# Single replacements in a nanobody designed against an HNH endonuclease

Target, HNH endonuclease: MTKTHLKSKHPLYGVWNGMKQRCNNPNQTKYKNYGARGIHLCENWQNNFETFFNWSILNGYSYGLTIDRIDVNGNYEPNNCRWVSQKVQQNNRSNNHLITDENGVTKTLAEWADSAKVTEVALARRIKNGMSVNEAITKGNLHPKFITINGETHNLKEWGAIKGYRRGLIPSRIERGWNPVKAVLTPPRKGNYVHS

Starting nanobody (numbered sequentially, not by an antibody scheme): QVQLQESGGGLVQAGGSLRLTCALSERSSRITIMGWFRQPPGKEREFVASLPLKGGPTHYTDSVKGRFTISRDNAENTLYLQMNSLKTEDTAVYYCAALHEPDSNDEYSTIYWGQGTQVTVSS

Predicted starting complex, target first:
Amino acid sequence: MTKTHLKSKHPLYGVWNGMKQRCNNPNQTKYKNYGARGIHLCENWQNNFETFFNWSILNGYSYGLTIDRIDVNGNYEPNNCRWVSQKVQQNNRSNNHLITDENGVTKTLAEWADSAKVTEVALARRIKNGMSVNEAITKGNLHPKFITINGETHNLKEWGAIKGYRRGLIPSRIERGWNPVKAVLTPPRKGNYVHS
Amino acid sequence: QVQLQESGGGLVQAGGSLRLTCALSERSSRITIMGWFRQPPGKEREFVASLPLKGGPTHYTDSVKGRFTISRDNAENTLYLQMNSLKTEDTAVYYCAALHEPDSNDEYSTIYWGQGTQVTVSS
Repeated sequence: MTKTHLKSKHPLYGVWNGMKQRCNNPNQTKYKNYGARGIHLCENWQNNFETFFNWSILNGYSYGLTIDRIDVNGNYEPNNCRWVSQKVQQNNRSNNHLITDENGVTKTLAEWADSAKVTEVALARRIKNGMSVNEAITKGNLHPKFITINGETHNLKEWGAIKGYRRGLIPSRIERGWNPVKAVLTPPRKGNYVHS
Repeated sequence: QVQLQESGGGLVQAGGSLRLTCALSERSSRITIMGWFRQPPGKEREFVASLPLKGGPTHYTDSVKGRFTISRDNAENTLYLQMNSLKTEDTAVYYCAALHEPDSNDEYSTIYWGQGTQVTVSS
């Protein structure tokens, strides 16, 4: 009988440990959404990484996928889990945030964000901060995910770090209507560098 | 004692086809998924395809989708991998695998592996 060699360095070990922490550790930030709700790992997975590993590699796991519960109120167990891309998992979480506009149209947060050309984070923040749904959807999003300048491509945070700007300078310039390349390349006042 | 025997490997030119066969020595209700893995030269064993025996979706790694088809013969305890449009990067030792889920007498799942069959794709 031949068994698969299992190593604690495999990415699945991190997935397994993450599930155990969310379900079993009251001090974990996500516990209130999992263990506190009675969500647990089935006994075979709770007690045995090898059993989880073997199920995973024969049930569609590949590098970069994340575990997703089919019924979000159900447990981590073979019949309630699947492997999905990060985008699919984020959309399923957004199904718990169904948003209806003033015209009666209902979509997930992710669907509204996509049609409105804004990030989910920006849209969620606008609504959390008291903006009406219609206003939040129509305002638009001026924060590109990546900016390319002279063949170099970085996200906004990376560009800020490269230039030594204070956190938030580039996003705030873009929010004020600046072209993204201009937002990165225009030197700020000295007080807007990391050292100030 | 579950045993897996692969056959059908060999040398084939790029663009060609090959069909791998895996014979399962005995039936068990605890064998829930069978699949194929491969180990390219100098690399770790990697997933290729799987087939649930009690219904459900087949799975394929992205690099073989549309070219490989996993299937089985219910009457003969035999798993197949039909490999079409073969590429040189498909060269590997191919392993059949069967997942045996735990029961009251076995606390742990077990993957039974075959001995492997060599597939070589020449350019």

All structures and binding outcomes were computed, and none was measured.

## 1. I33W

For I33W, in CDR1, the model expected binding to fall sharply from that of the starting design, which remained the parent. Binder Ile33 had rested against Leu58 on a target helix, whereas the variant could not be placed reliably on the target. The indole ring may have been too bulky for this site.

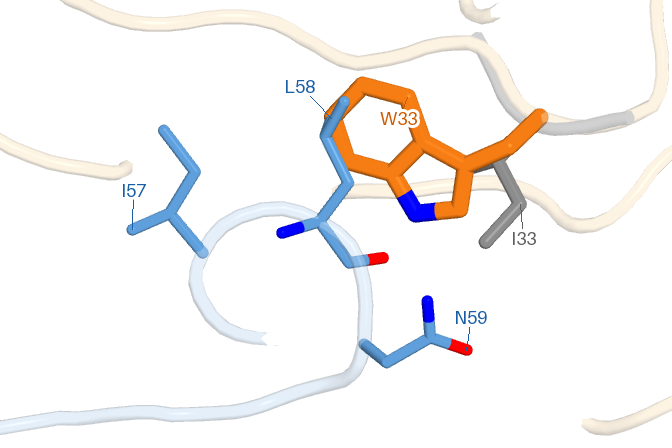
I33W overlaid on the parent's pose, with the old side chain in gray, the new one in orange, and target Ile57, Leu58 and Asn59 in blue. The close-ups each come from a single predicted structure, whose polar contacts are dashed; a bond that most other predictions lack is treated as absent in the text.

## 2. S109T

Predicted binding under S109T, in CDR3, was severely impaired. Binder Ser109 had hydrogen-bonded to target Asn54 and lain against target Thr51, with which it also shared a backbone hydrogen bond. The variant gave no dependable complex. Threonine retains the hydroxyl, so its added methyl group may have crowded the helix or strained the loop.

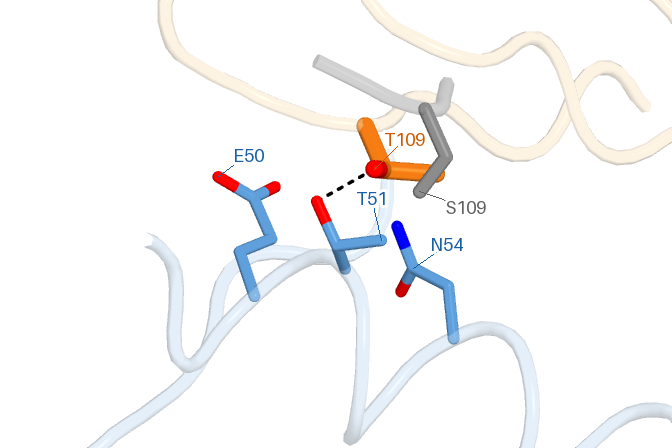
S109T beside target Glu50, Thr51 and Asn54.

## 3. L99D

With L99D included in CDR3, the binder was predicted to underperform the parent by a wide margin. Binder Leu99 had packed against target Asn54 and Leu58, and no convincing binding mode emerged with aspartate. Burying a charge against a nonpolar side chain was probably costly.

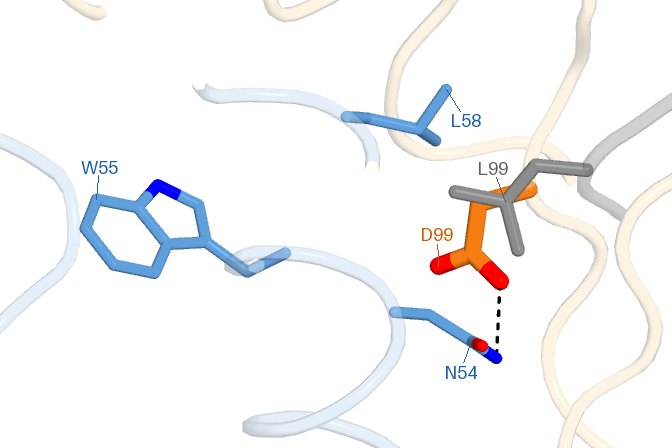
L99D beside target Asn54, Trp55 and Leu58.

## 4. L99V

Upon L99V, the complex was predicted to form far less readily. Valine kept the position hydrophobic, yet this variant also lacked a reliable placement. Charge alone therefore seemed an incomplete explanation for the previous result: leucine's length and shape may be needed to reach target Asn54 and Leu58.

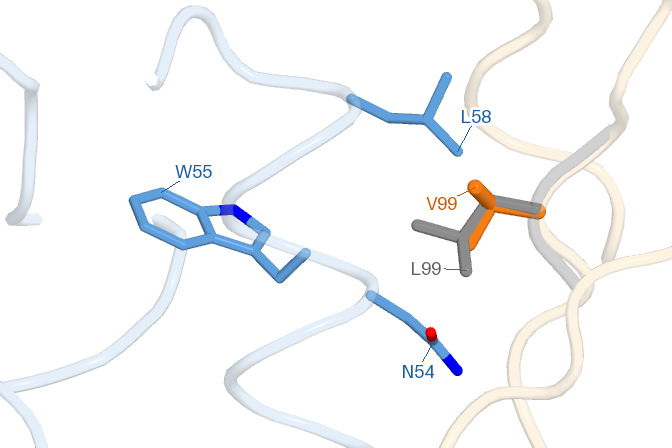
L99V overlaid on the parent's pose, with target Asn54, Trp55 and Leu58.

## 5. I111Q

For I111Q, in CDR3, the model expected a steep drop in binding. Binder Ile111 had covered target Asn54, Ile57 and Leu58, which lie along one helical face. With glutamine, the binder's position became uncertain, plausibly because a polar amide was a poor match for this largely hydrophobic patch.

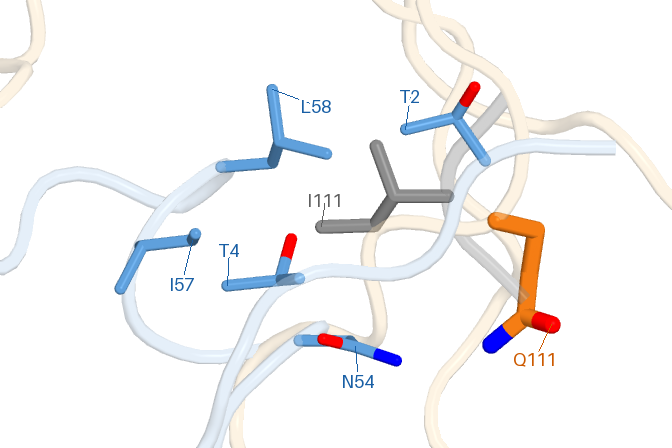
I111Q overlaid on the parent's pose, near target Asn54, Ile57 and Leu58.

## 6. T110D

Modelled binding under T110D, in CDR3, was preserved at about the parent's level. Threonine and aspartate both only grazed target Asn54, which may explain why a charge was tolerated between two sensitive positions. The replacement was not carried forward.

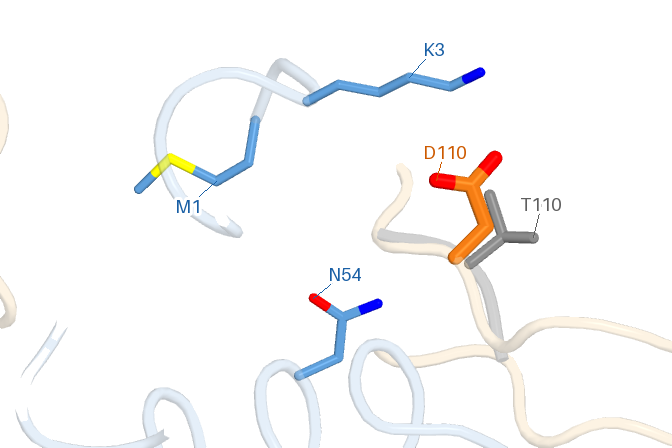
T110D with target Met1, Lys3 and Asn54.

## 7. Y108S

With Y108S included in CDR3, the binder was expected to outbind the parent. Binder Tyr108 had leaned on target Asn48, a loop residue. Serine hydrogen-bonded to that residue and to target Glu50, against which it also packed. Elsewhere, binder Asn105 gained packing and a hydrogen bond with target Glu43. A small hydroxyl side chain appeared to suit this polar surface better than an aromatic ring. This variant became the parent.

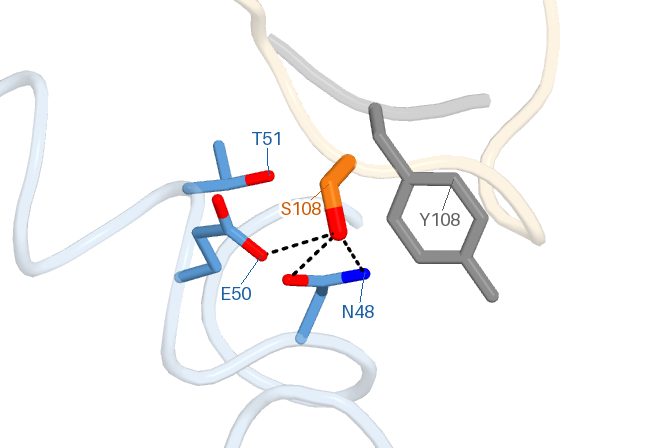
Y108S beside target Asn48, Glu50 and Thr51.

## 8. I33S

Upon I33S, in CDR1, the complex was predicted to form much more readily. Isoleucine's contact with target Leu58 gave way to a hydrogen bond from serine to target Asn59. Binder Phe47 and Ser50 also came to rest against that asparagine, and Ser50 hydrogen-bonded to it in place of the target Leu58 backbone. The contacts between binder Asn105 and target Glu43 disappeared.

Together with I33W, this suggested that a small polar residue here let its neighbours gather around target Asn59. The variant, carrying I33S and Y108S, became the parent.

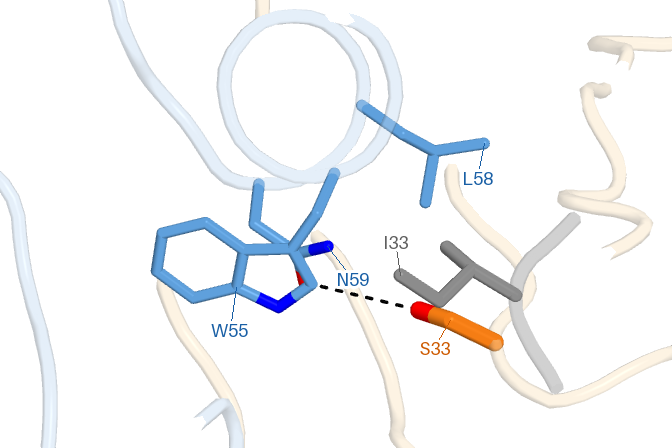
I33S beside target Trp55, Leu58 and Asn59.

## 9. G35L

For G35L, in CDR1, the model expected binding to fall greatly. Binder Gly35 had made only glancing contact with target Leu58, and the leucine variant had no trustworthy placement. The absence of a side chain probably left room for the target helix.

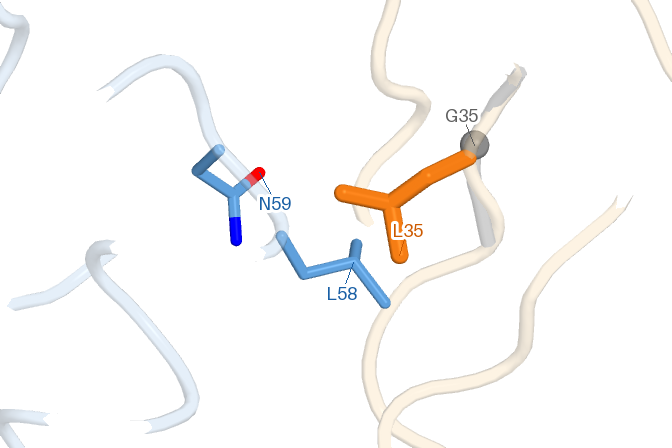
G35L overlaid on the parent's pose, with target Leu58 and Asn59.

## 10. G56N

Computed binding under G56N, in CDR2, was impaired. Binder Gly56 had scarcely reached target Asn79, whereas asparagine hydrogen-bonded to the backbone of target Pro78. Binder Ser33 and Ser50 gained hydrogen bonds to the target backbone at Leu58, as did binder His59 at target Asn59. However, Phe47 in the binder framework lost its packing against target Leu58, Asn59 and Gly60. That aromatic contact may have been worth more than the added bonds.

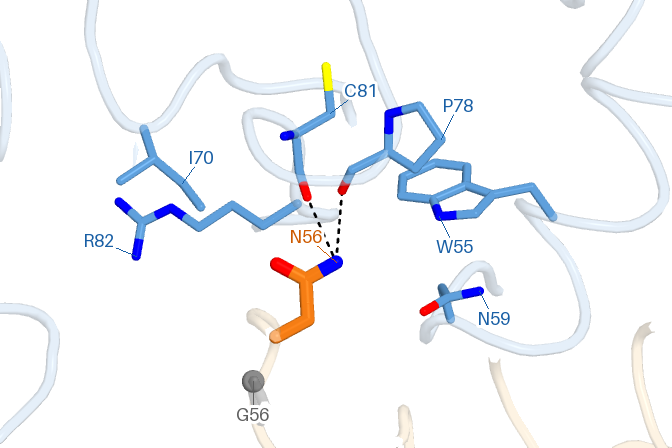
G56N, with the parent overlaid on the new pose, near target Ile70, Pro78 and Arg82.

## 11. P57L

With P57L included in CDR2, the binder was predicted to underperform the parent. Binder Pro57 had sat against the target loop residues Ile70 and Asn79, while leucine only brushed target Ile70 and Arg82. Binder Phe47 parted from target Leu58 and Asn59, and binder Ser50 traded its hydrogen bond with target Asn59 for one to the target Leu58 backbone. New contacts from binder His59 to target Asn59 and Gly60 apparently did not compensate.

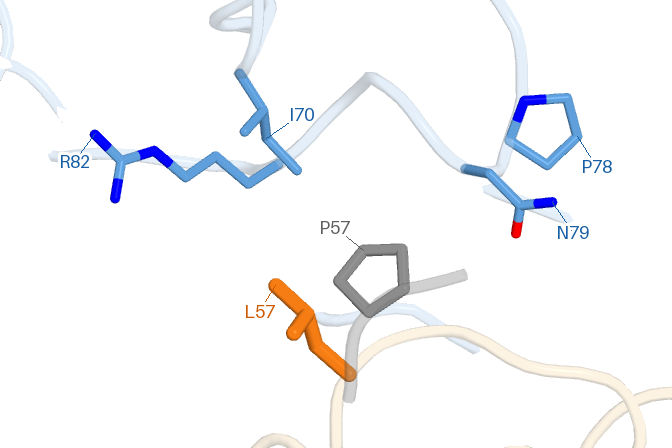
P57L beside target Ile70, Pro78, Asn79 and Arg82.

## 12. P52M

Upon P52M, in CDR2, the complex was expected to form more readily. Binder Pro52 had made no consistent contact with the target, but methionine reached target Pro78 and Asn79. Its long, flexible side chain seemed to extend the interface onto this loop without displacing other contacts. The replacement joined I33S and Y108S in the new parent.

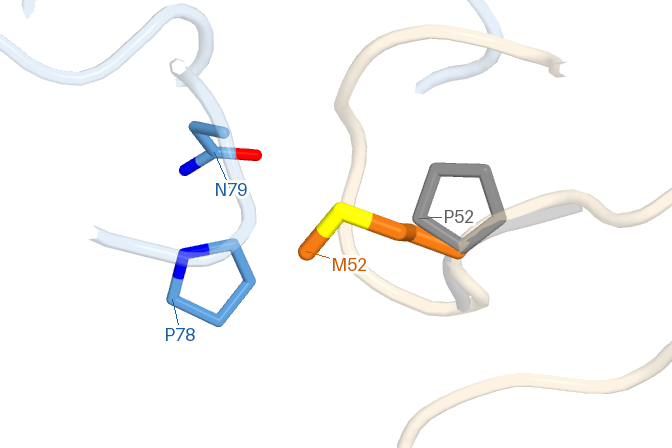
P52M, with the parent overlaid on the new pose, beside target Pro78 and Asn79.

## 13. P57S

For P57S, the model expected a large decline in binding. Proline's packing against target Ile70 and Asn79 vanished, and serine found no lasting partner. Binder Ser33 lost its hydrogen bond to target Asn59 and binder His59 left target Arg82, although binder Phe37 gained contact with target Ile57. Since both a larger nonpolar residue and a small polar one fared worse, the proline ring probably supplied close fit as well as loop rigidity.

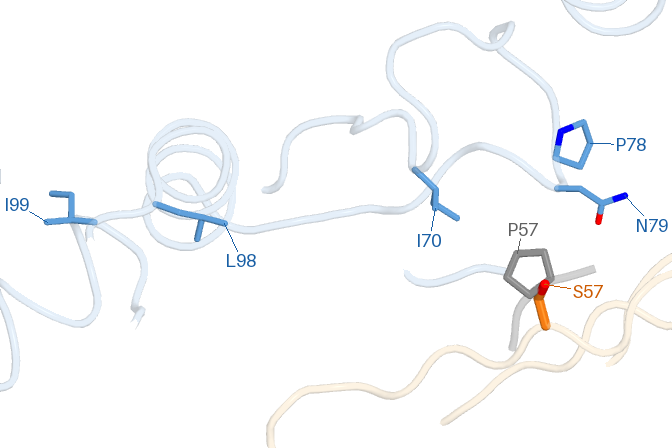
P57S near target Ile70, Pro78 and Asn79.

## 14. G35R

Predicted binding under G35R was greatly impaired. Binder Gly35 had again lain just within reach of target Leu58, and arginine left no credible complex. The similar outcomes with leucine and arginine pointed to a lack of space, whatever the side chain's polarity.

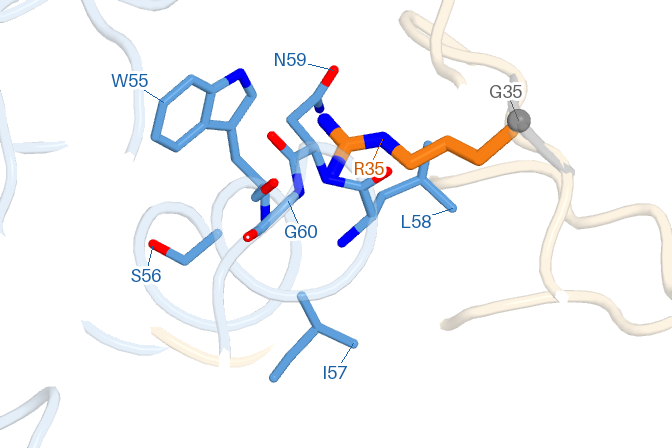
G35R overlaid on the parent's pose, with target Trp55 through Gly60.

## 15. S50R

With S50R included in CDR2, the binder was expected to fall far short of the parent. Like serine, arginine packed against target Leu58 and Asn59 and hydrogen-bonded to the latter, so its own contacts did not explain the result. The binder shifted, however: its Ser33 lost the hydrogen bond to target Asn59, its Met52 left target Pro78, and its Pro57 left target Ile70, while its Phe37 met target Ile57. Accommodating the long side chain probably disturbed the surrounding fit, and the parent was retained.

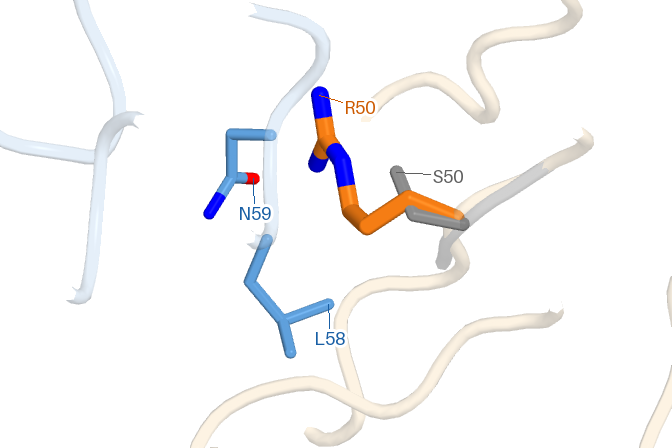
S50R, with the parent overlaid on the new pose, beside target Leu58 and Asn59.

## Final design and target preferences

The best design was variant 12, which combined I33S, P52M and Y108S. It had a confidently modelled interface and was predicted to bind far better than the starting nanobody.

Final sequence: QVQLQESGGGLVQAGGSLRLTCALSERSSRITSMGWFRQPPGKEREFVASLMLKGGPTHYTDSVKGRFTISRDNAENTLYLQMNSLKTEDTAVYYCAALHEPDSNDESSTIYWGQGTQVTVSS

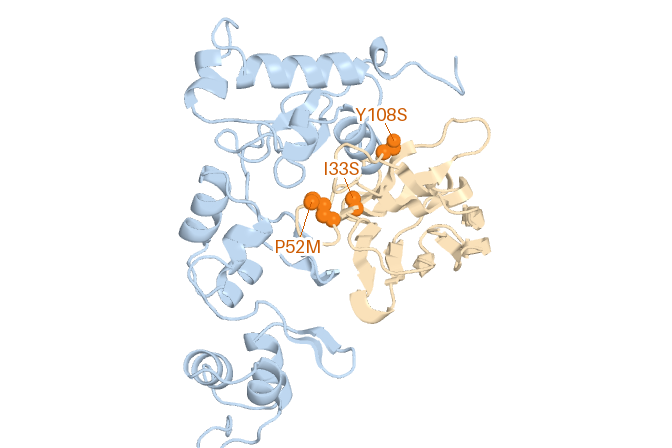
The final complex, with the target in pale blue, the binder in pale orange, and the I33S, P52M and Y108S side chains as orange spheres.

The predictions favored hydrophobic coverage of the target helix around Asn54, Ile57 and Leu58, supplied by binder Leu99 and Ile111 with framework Phe37 and Phe47. Beside this patch they favored small hydrogen-bonding residues: binder Ser33 and Ser50 for target Asn59, and binder Ser109 for target Asn54. Serine was also preferred to tyrosine at binder position 108, although it was not among the final design's main contacts. The target loop residues Ile70, Pro78 and Asn79 were best met by a rigid proline at binder position 57 and a long nonpolar side chain at 52.

The predictions disfavored bulk at binder positions 33, 35 and 50, branching at 109, shorter or charged residues at 99, a polar amide at 56 or 111, and loss of proline at 57. They also argued against adding hydrogen bonds at the expense of the aromatic packing of binder Phe47.